# Reading an antibody interface on a PepSY domain-containing protein

Our target today is a PepSY domain-containing protein from Pseudomonadota, and our binder is an antibody Fv. Every structure and outcome I describe comes from computation, and none from experiment.

Here is the target sequence: MNKQLFRIALPLLLALSAGAASAHGDVKCTTKPKSEWKPHEELAQKLTKEGWQIRRMEATNSCYEVYAKDPKGKRVEAFFDPVTFARVEE

And here is the starting antibody: VH: EVQLVESGGGLVQPGGSLRLSCAASGFSISSYNMHWVRQAPGKGLEWVAEFEPLDGNTYYADSVKGRFTISADTSKNTAYLQMNSLRAEDTAVYYCARDRDYTEGILLDSTMGYWGQGTLVTVSS VL: DIQMTQSPSSLSASVGDRVTITCRASQSIKDFLAWYQQKPGKAPKLLIYSASNLQSGVPSRFSGSRSGTDFTLTISSLQPEDFATYYCQQYYGDTITFGQGTKVEIK

Predicted structure:
Amino acid sequence: MNKQLFRIALPLLLALSAGAASAHGDVKCTTKPKSEWKPHEELAQKLTKEGWQIRRMEATNSCYEVYAKDPKGKRVEAFFDPVTFARVEE
Amino acid sequence: EVQLVESGGGLVQPGGSLRLSCAASGFSISSYNMHWVRQAPGKGLEWVAEFEPLDGNTYYADSVKGRFTISADTSKNTAYLQMNSLRAEDTAVYYCARDRDYTEGILLDSTMGYWGQGTLVTVSS
Amino acid sequence: DIQMTQSPSSLSASVGDRVTITCRASQSIKDFLAWYQQKPGKAPKLLIYSASNLQSGVPSRFSGSRSGTDFTLTISSLQPEDFATYYCQQYYGDTITFGQGTKVEIK
Repeated sequence: MNKQLFRIALPLLLALSAGAASAHGDVKCTTKPKSEWKPHEELAQKLTKEGWQIRRMEATNSCYEVYAKDPKGKRVEAFFDPVTFARVEE
Repeated sequence: EVQLVESGGGLVQPGGSLRLSCAASGFSISSYNMHWVRQAPGKGLEWVAEFEPLDGNTYYADSVKGRFTISADTSKNTAYLQMNSLRAEDTAVYYCARDRDYTEGILLDSTMGYWGQGTLVTVSS
Repeated sequence: DIQMTQSPSSLSASVGDRVTITCRASQSIKDFLAWYQQKPGKAPKLLIYSASNLQSGVPSRFSGSRSGTDFTLTISSLQPEDFATYYCQQYYGDTITFGQGTKVEIK
């Protein structure tokens, strides 16, 4: 369940929050605490096996955010649930 | 302490082959993307190849695609660049490089935080 | 490929000067831009990542900024050890590309 609680105040997000942060702040992925998140390396491995080329990965309040070229060759900023690794649409 | 030490450079004739090595210490090469970057004498930097260790995916600059192969041997903690069909324009110092350290907010960011000293490859008849 | 046009190709400056170097990307690369310093006979050293983030151990006189596709490296007060060649690098595209470099020389 994606809830309004996705704004868990996690200070791990670097100050990359200029204009892009306001759009990204609306995406909700998990309500679980970070201690229950799966390692980001596992998500990276899953995506590279699927043909993604990752240039950056960030932790948001509730998501892993991935800046990559997807398997279709399109540049995307994609959000993933850090517990299930399901892609979450914006 | 992260260190990268290149070796295997030397003089080779056009059409020849050479294998470069990048011995890594202070980290596991299974954990970070590795790059080769070259610099011709008196010229700027040119990215050559990238190895992604999680799946073994590789990427190449167009100028070397089909001739160069990047690889890694995790048991030796060493990355390699196999260079075939060498041309005079391949003459350069070749650096290996590793992505910068991860941080809590940016978990991966493809910039080159650690570099070796470089090894010279000269392709001349 | 994404082209990085770096300017100027060289400049002369005195210790204490404010130095500004620019890179222009041929298309949007967001903030996927790094700056490197290279001294003669040495490997490059990462200064700035993500356009404006200072790499650990880099003096605070170095800063980076972005305006659209224009990127700037600034050295607020040039020191003797800053005479070097500087490169920008984009890492947004399918391949990685560098600018052609800016040599900073003593005046």

Residues are numbered sequentially along each chain, rather than by an antibody convention. The site spans a helical stretch of the target, from H40 to T48, and strands that include Q53 through A59, Y64, Y67, K69 and R75. We compare each design with the best one so far, which I call the parent.

## Heavy-chain Y59I with light-chain Y92R and G93D

The variant with heavy-chain Y59I and light-chain Y92R and G93D shows sharply reduced predicted binding. In the parent, heavy-chain Y59 rests against target Q53, light-chain Y92 lies against target R75 and hydrogen-bonds to it through its backbone, and the light-chain G93 backbone bonds to target R55.

The variant has no reliable pose. An arginine beside target R75 could be repelled, and losing glycine could strain the loop, but we can't separate the changes. We keep the parent.

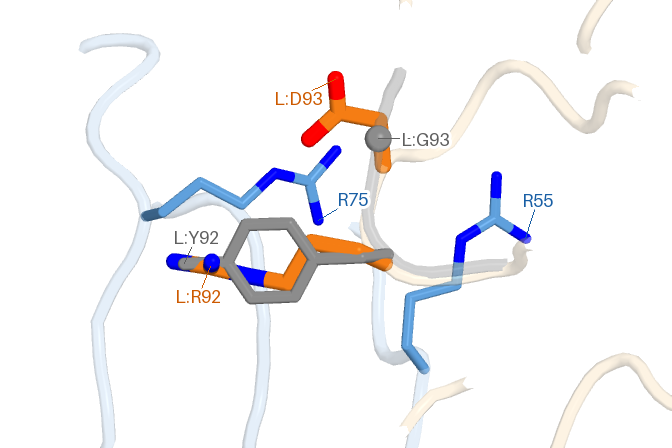
Light-chain Y92R and G93D are laid onto the parent's pose near target R55 and R75, with old side chains in gray, new ones in orange and target residues in blue. Throughout, dashed lines are the polar contacts of just the one model drawn; the discussion ignores those that don't recur across predictions.

## Heavy-chain L54F and L107H with light-chain D94Q

If you make heavy-chain L54F and L107H together with light-chain D94Q, predicted binding goes down steeply. Look at what these positions do in the parent. Heavy-chain L54 touches target A44 and Q45, while L107 nestles among target H40, M57, E58, A59 and Y64. Light-chain D94 forms salt bridges with target K69 and R75.

So this design alters hydrophobic packing and removes a charge at once. With no dependable pose, we can't say which matters more, and we set it aside.

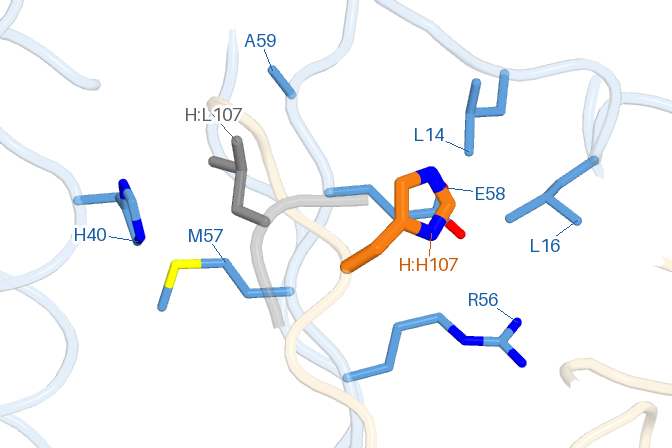
Heavy-chain L107H is overlaid on the parent's pose near target H40, R56, M57, E58 and A59.

## Heavy-chain D109N

For the binder carrying heavy-chain D109N, the predicted association is favored over the parent. That may surprise you, because the aspartate forms a salt bridge with target R56, and the neutral asparagine only grazes it.

But the whole pose shifts. Heavy-chain E52 gains a salt bridge with target R55, and heavy-chain Y59 now leans on that same arginine. Heavy-chain L54 trades target Q45 for E41, and heavy-chain D55 lets go of target K49. My inference is that the new arrangement more than repays the lost bridge. This design becomes the parent.

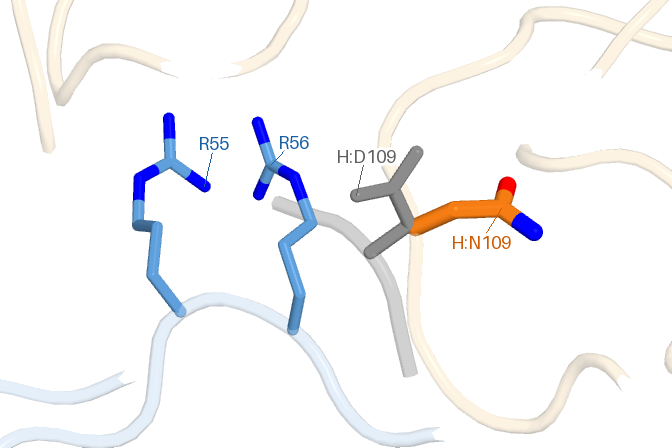
Heavy-chain D109N is shown with target R55 and R56.

## Heavy-chain L108F and N109D with light-chain Y91D

Against the parent, heavy-chain L108F and N109D with light-chain Y91D are predicted to leave a much poorer binder. In the parent's CDR-H3 loop, L108 lies against target R56 and M57, with a backbone-to-backbone hydrogen bond to M57. Light-chain Y91 also presses on target R56 and bonds to it through its backbone.

You might expect added aspartates to suit an arginine, yet no credible pose emerges. Perhaps charge can't replace the surrounding packing, though no change is isolated here. The parent stays.

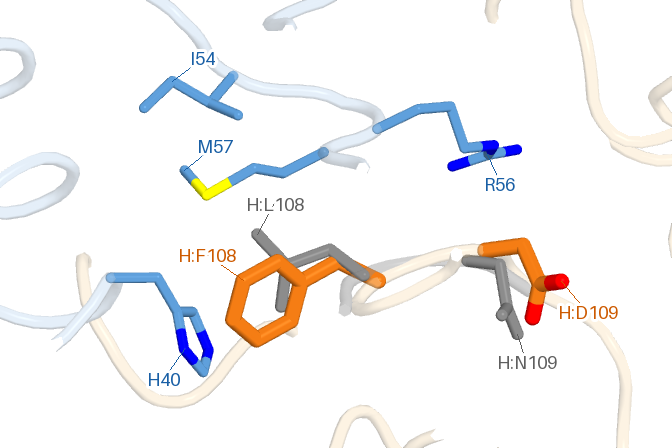
Heavy-chain L108F and N109D are placed on the parent's pose beside target H40, I54, R56 and M57.

## Heavy-chain L108F

The variant with heavy-chain L108F alone shows reduced predicted binding. The phenylalanine keeps the leucine's contacts and reaches further, to target H40 and I54. Meanwhile, heavy-chain I106 loses touch with target E58.

The larger ring may disturb how the loop sits. Touching more of the target doesn't guarantee a better design, and we keep the leucine.

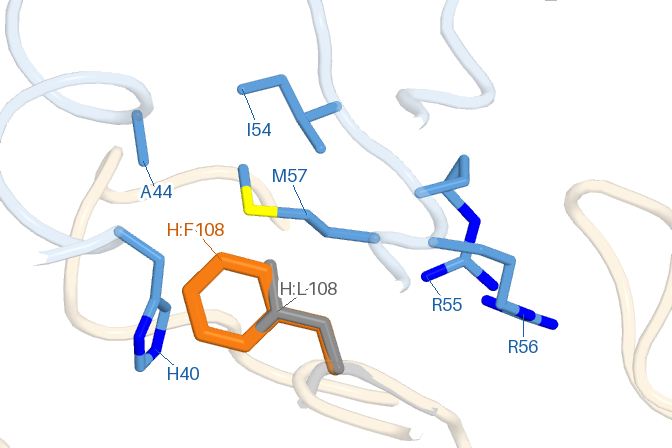
Heavy-chain L108F is shown near target H40, I54, R56 and M57, with the parent laid onto the new pose.

## Light-chain F32M

If you make light-chain F32M, predicted binding goes down. Both side chains lie against target R56 and Y67, although heavy-chain I106 again loses target E58.

The contacts alone explain little here. A flat, rigid ring plausibly suits an arginine and a tyrosine better than a flexible methionine does. F32 stays.

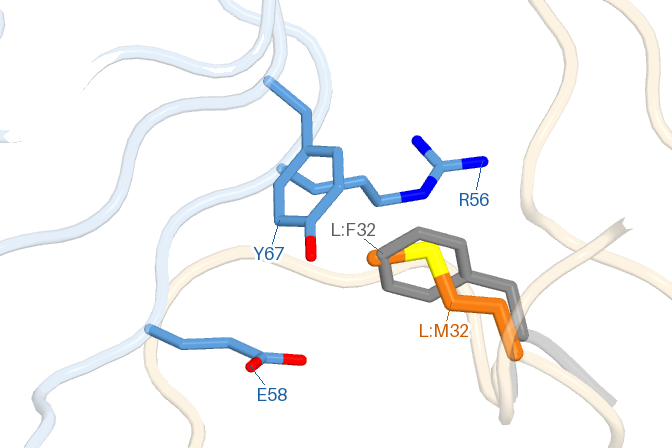
Light-chain F32M is shown with target R56, E58 and Y67.

## Heavy-chain S110D

For the binder carrying heavy-chain S110D, the predicted association is strongly disfavored relative to the parent. The serine hydrogen-bonds to target R56, and with aspartate there we get no trustworthy pose.

This is a single change, so the lesson is cleaner: a nearby arginine doesn't make an acid welcome. I suspect the space is too tight for a larger, charged group. We keep the serine.

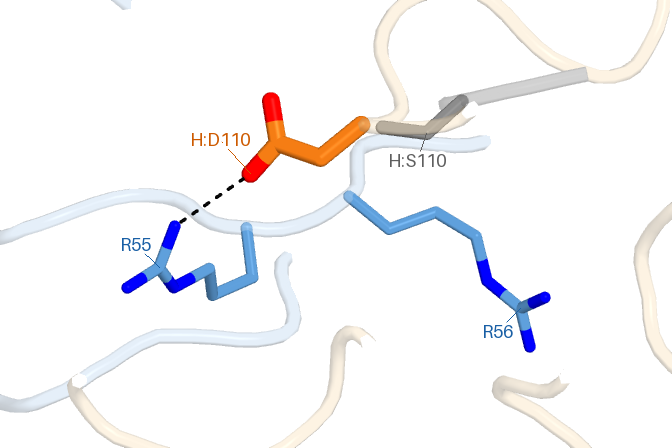
Heavy-chain S110D is shown with target R55 and R56.

## Heavy-chain Y59W

Against the parent, heavy-chain Y59W is predicted to leave binding about unchanged. Tryptophan leans on target R55 just as tyrosine does, so either aromatic face seems to serve.

Elsewhere, light-chain F32 picks up target E58, and light-chain Y92 picks up target Y67 and E77. Heavy-chain I106 loses target E58, so that loss doesn't always come with a worse outcome. With no clear gain, we keep the tyrosine.

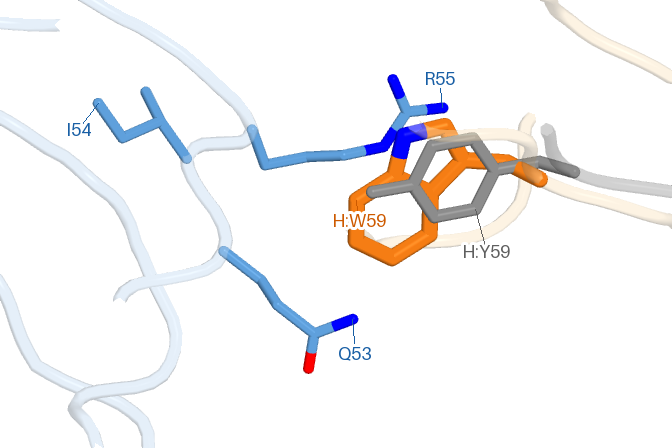
Heavy-chain Y59W is shown with target Q53, I54 and R55.

## Heavy-chain N57S with light-chain F32Y and G93T

The variant with heavy-chain N57S and light-chain F32Y and G93T shows greatly reduced predicted binding. In the parent, heavy-chain N57 only brushes target Q53, and light-chain G93 only brushes target R55 and R56. Light-chain F32 sits against target R56 and Y67.

These look like modest changes, but the pose becomes uncertain. An added hydroxyl or a branched residue in place of glycine might crowd the interface, though we can't tell which. None carries forward.

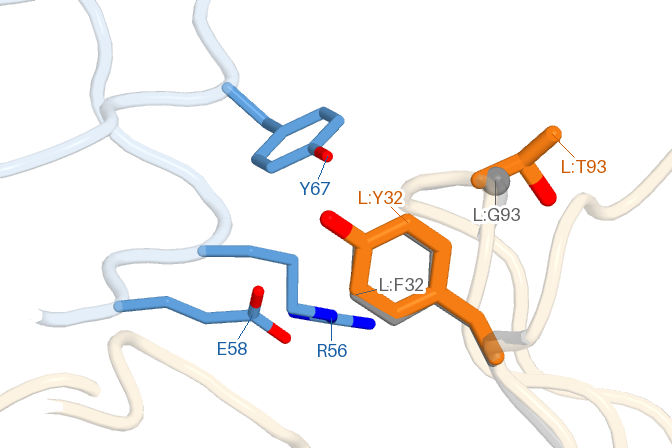
Light-chain F32Y and G93T are superposed on the parent's pose near target R56, E58 and Y67.

## Heavy-chain E52F, L108F and N109D

If you make heavy-chain E52F, L108F and N109D, predicted binding stays about where it is. Position 52 gives up its salt bridge to target R55 and finds no steady partner. F108 contacts target I54 and R56 and keeps the backbone bond to M57. D109 recovers its salt bridge to target R56, and light-chain D31 forms one too.

Since L108F alone is unfavorable, the other changes apparently compensate. And recall that L108F and N109D fare far worse alongside light-chain Y91D. That casts suspicion on Y91D, although E52F also differs between those designs. The parent stays.

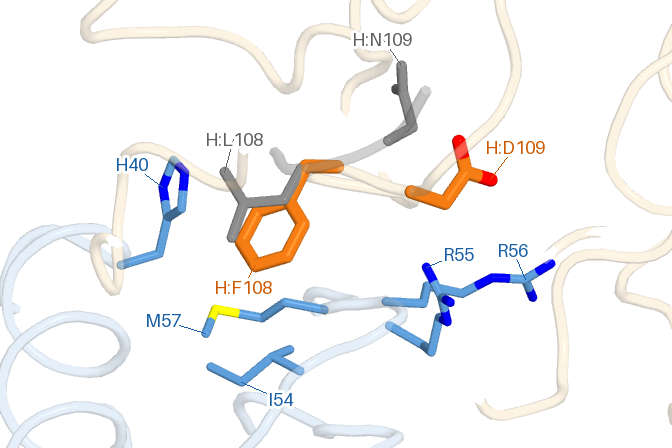
Heavy-chain L108F and N109D are shown with target H40, I54, R55, R56 and M57.

## Heavy-chain N57T, E104W and N109W

For the binder carrying heavy-chain N57T, E104W and N109W, the predicted association is heavily disfavored relative to the parent. There, E104 forms a salt bridge with target K34, while N57 and N109 make only glancing contact with target Q53 and R56, respectively.

The variant doesn't settle into a convincing pose. Two tryptophans may be too much bulk for this loop, but that remains a guess. We keep the parent.

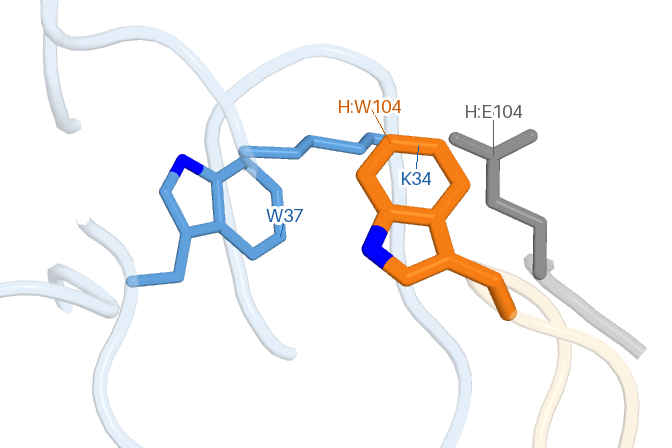
Heavy-chain E104W is laid onto the parent's pose near target K34 and W37.

## Heavy-chain S110N

Against the parent, heavy-chain S110N is predicted to leave a poorer binder. The serine's hydrogen bond to target R56 disappears, and the asparagine just skims target R55. Heavy-chain L54 also loses target E41.

Asparagine is neutral, so charge can't be the whole story at this position. Both replacements are larger than serine, which suggests that size matters, with the acid costing more. S110 stays.

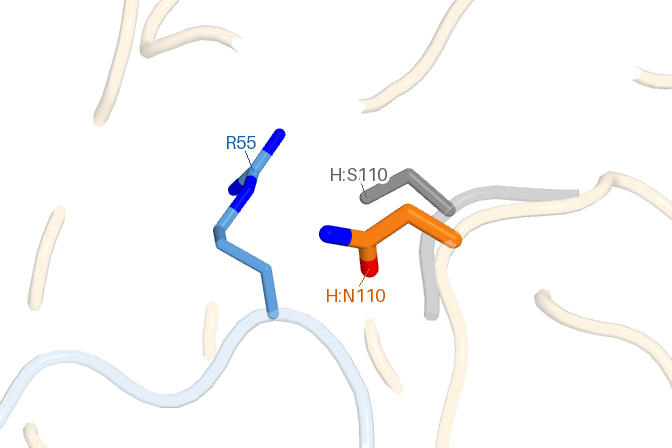
Heavy-chain S110N is shown beside target R55, with the parent laid onto the new pose.

## Heavy-chain E52Q and L107Y with light-chain K30N

The variant with heavy-chain E52Q and L107Y and light-chain K30N shows greatly improved predicted binding. Heavy-chain Q52 replaces the salt bridge to target R55 with hydrogen bonds to R55 and the target I54 backbone. Unlike glutamate, its amide can donate as well as accept. Heavy-chain L54 also moves from target E41 to I54.

Heavy-chain Y107 gives up target A59 but keeps H40, M57, E58 and Y64, along with the backbone bond to M57. A tyrosine ring plausibly suits that partly aromatic patch. Light-chain N30 loses the lysine's salt bridge to target E77 and only grazes Y67, and the bridge from heavy-chain E104 to target K34 goes too.

So the prediction improves even as salt bridges disappear. We can't credit any one change, and all three carry into the new parent.

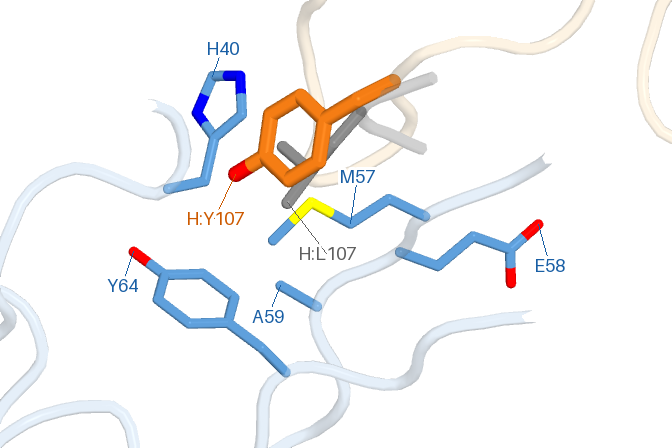
Heavy-chain L107Y is shown with target H40, M57, E58, A59 and Y64.

## Heavy-chain L108D

If you make heavy-chain L108D, predicted binding goes down sharply. In this parent, the leucine lies along target R56 and bonds to it through its backbone. Aspartate makes only faint contact with target R55, R56 and M57, and heavy-chain L54 loses target I54.

Remember that arginine has a hydrocarbon stem as well as a charged tip. Leucine probably fits that surface better than either a short acid or a bulky phenylalanine. We keep it.

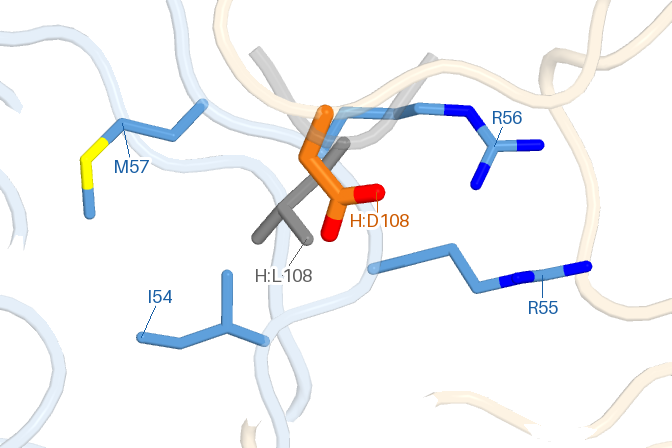
Heavy-chain L108D is shown with target I54, R55, R56 and M57.

## Heavy-chain Y107N

For the binder carrying heavy-chain Y107N, the predicted association is disfavored relative to the parent. The tyrosine spans target H40, M57, E58 and Y64, whereas asparagine hardly reaches M57 and E58, and the backbone bond to M57 is gone.

Light-chain Y92 gains a hydrogen bond to target E77, apparently not enough to compensate. I infer that position 107 needs a sizeable packing surface, which leucine and tyrosine both offer. The parent stays.

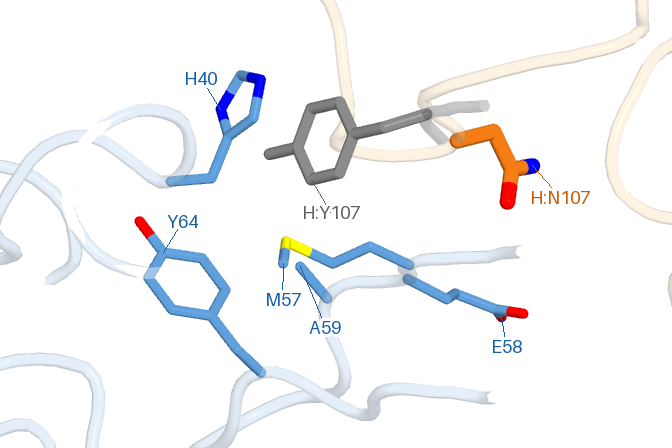
Heavy-chain Y107N is shown with target H40, M57, E58, A59 and Y64.

## What this target wants

The best design overall carries heavy-chain E52Q, L107Y and D109N with light-chain K30N. It has a confidently modelled interface and is predicted to bind far better than the starting antibody.

Here is its sequence: VH: EVQLVESGGGLVQPGGSLRLSCAASGFSISSYNMHWVRQAPGKGLEWVAEFQPLDGNTYYADSVKGRFTISADTSKNTAYLQMNSLRAEDTAVYYCARDRDYTEGIYLNSTMGYWGQGTLVTVSS VL: DIQMTQSPSSLSASVGDRVTITCRASQSINDFLAWYQQKPGKAPKLLIYSASNLQSGVPSRFSGSRSGTDFTLTISSLQPEDFATYYCQQYYGDTITFGQGTKVEIK

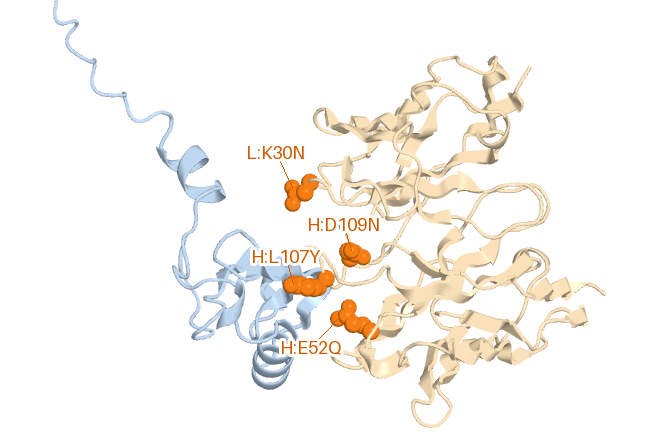
The whole final complex shows the target in pale blue, the binder in pale orange, and side chains that differ from the start as orange spheres.

So what do the predictions favor? They center on target R55 and R56. Around R55, the model places acids at heavy-chain E50 and light-chain D94, which also bridges to target R75. It adds an amide at heavy-chain Q52 and an aromatic at heavy-chain 59, where tyrosine and tryptophan do about equally well.

Around target R56, the predictions favor packing from heavy-chain L108 and light-chain F32 and Y91, with a small hydroxyl at heavy-chain S110. Neutral asparagine beats aspartate at heavy-chain 109 when that is the only change. Nearby, they favor a large side chain at heavy-chain 107, whose backbone pairs with target M57 as heavy-chain G105 does with target A59.

They disfavor shrinking heavy-chain 107 to asparagine, enlarging heavy-chain 108 or 110, and trading the light-chain F32 ring for methionine. Above all, avoid adding acids at heavy-chain 108 or 110 just because arginines are close. In these models, fit at those positions appears to matter more than opposite charge.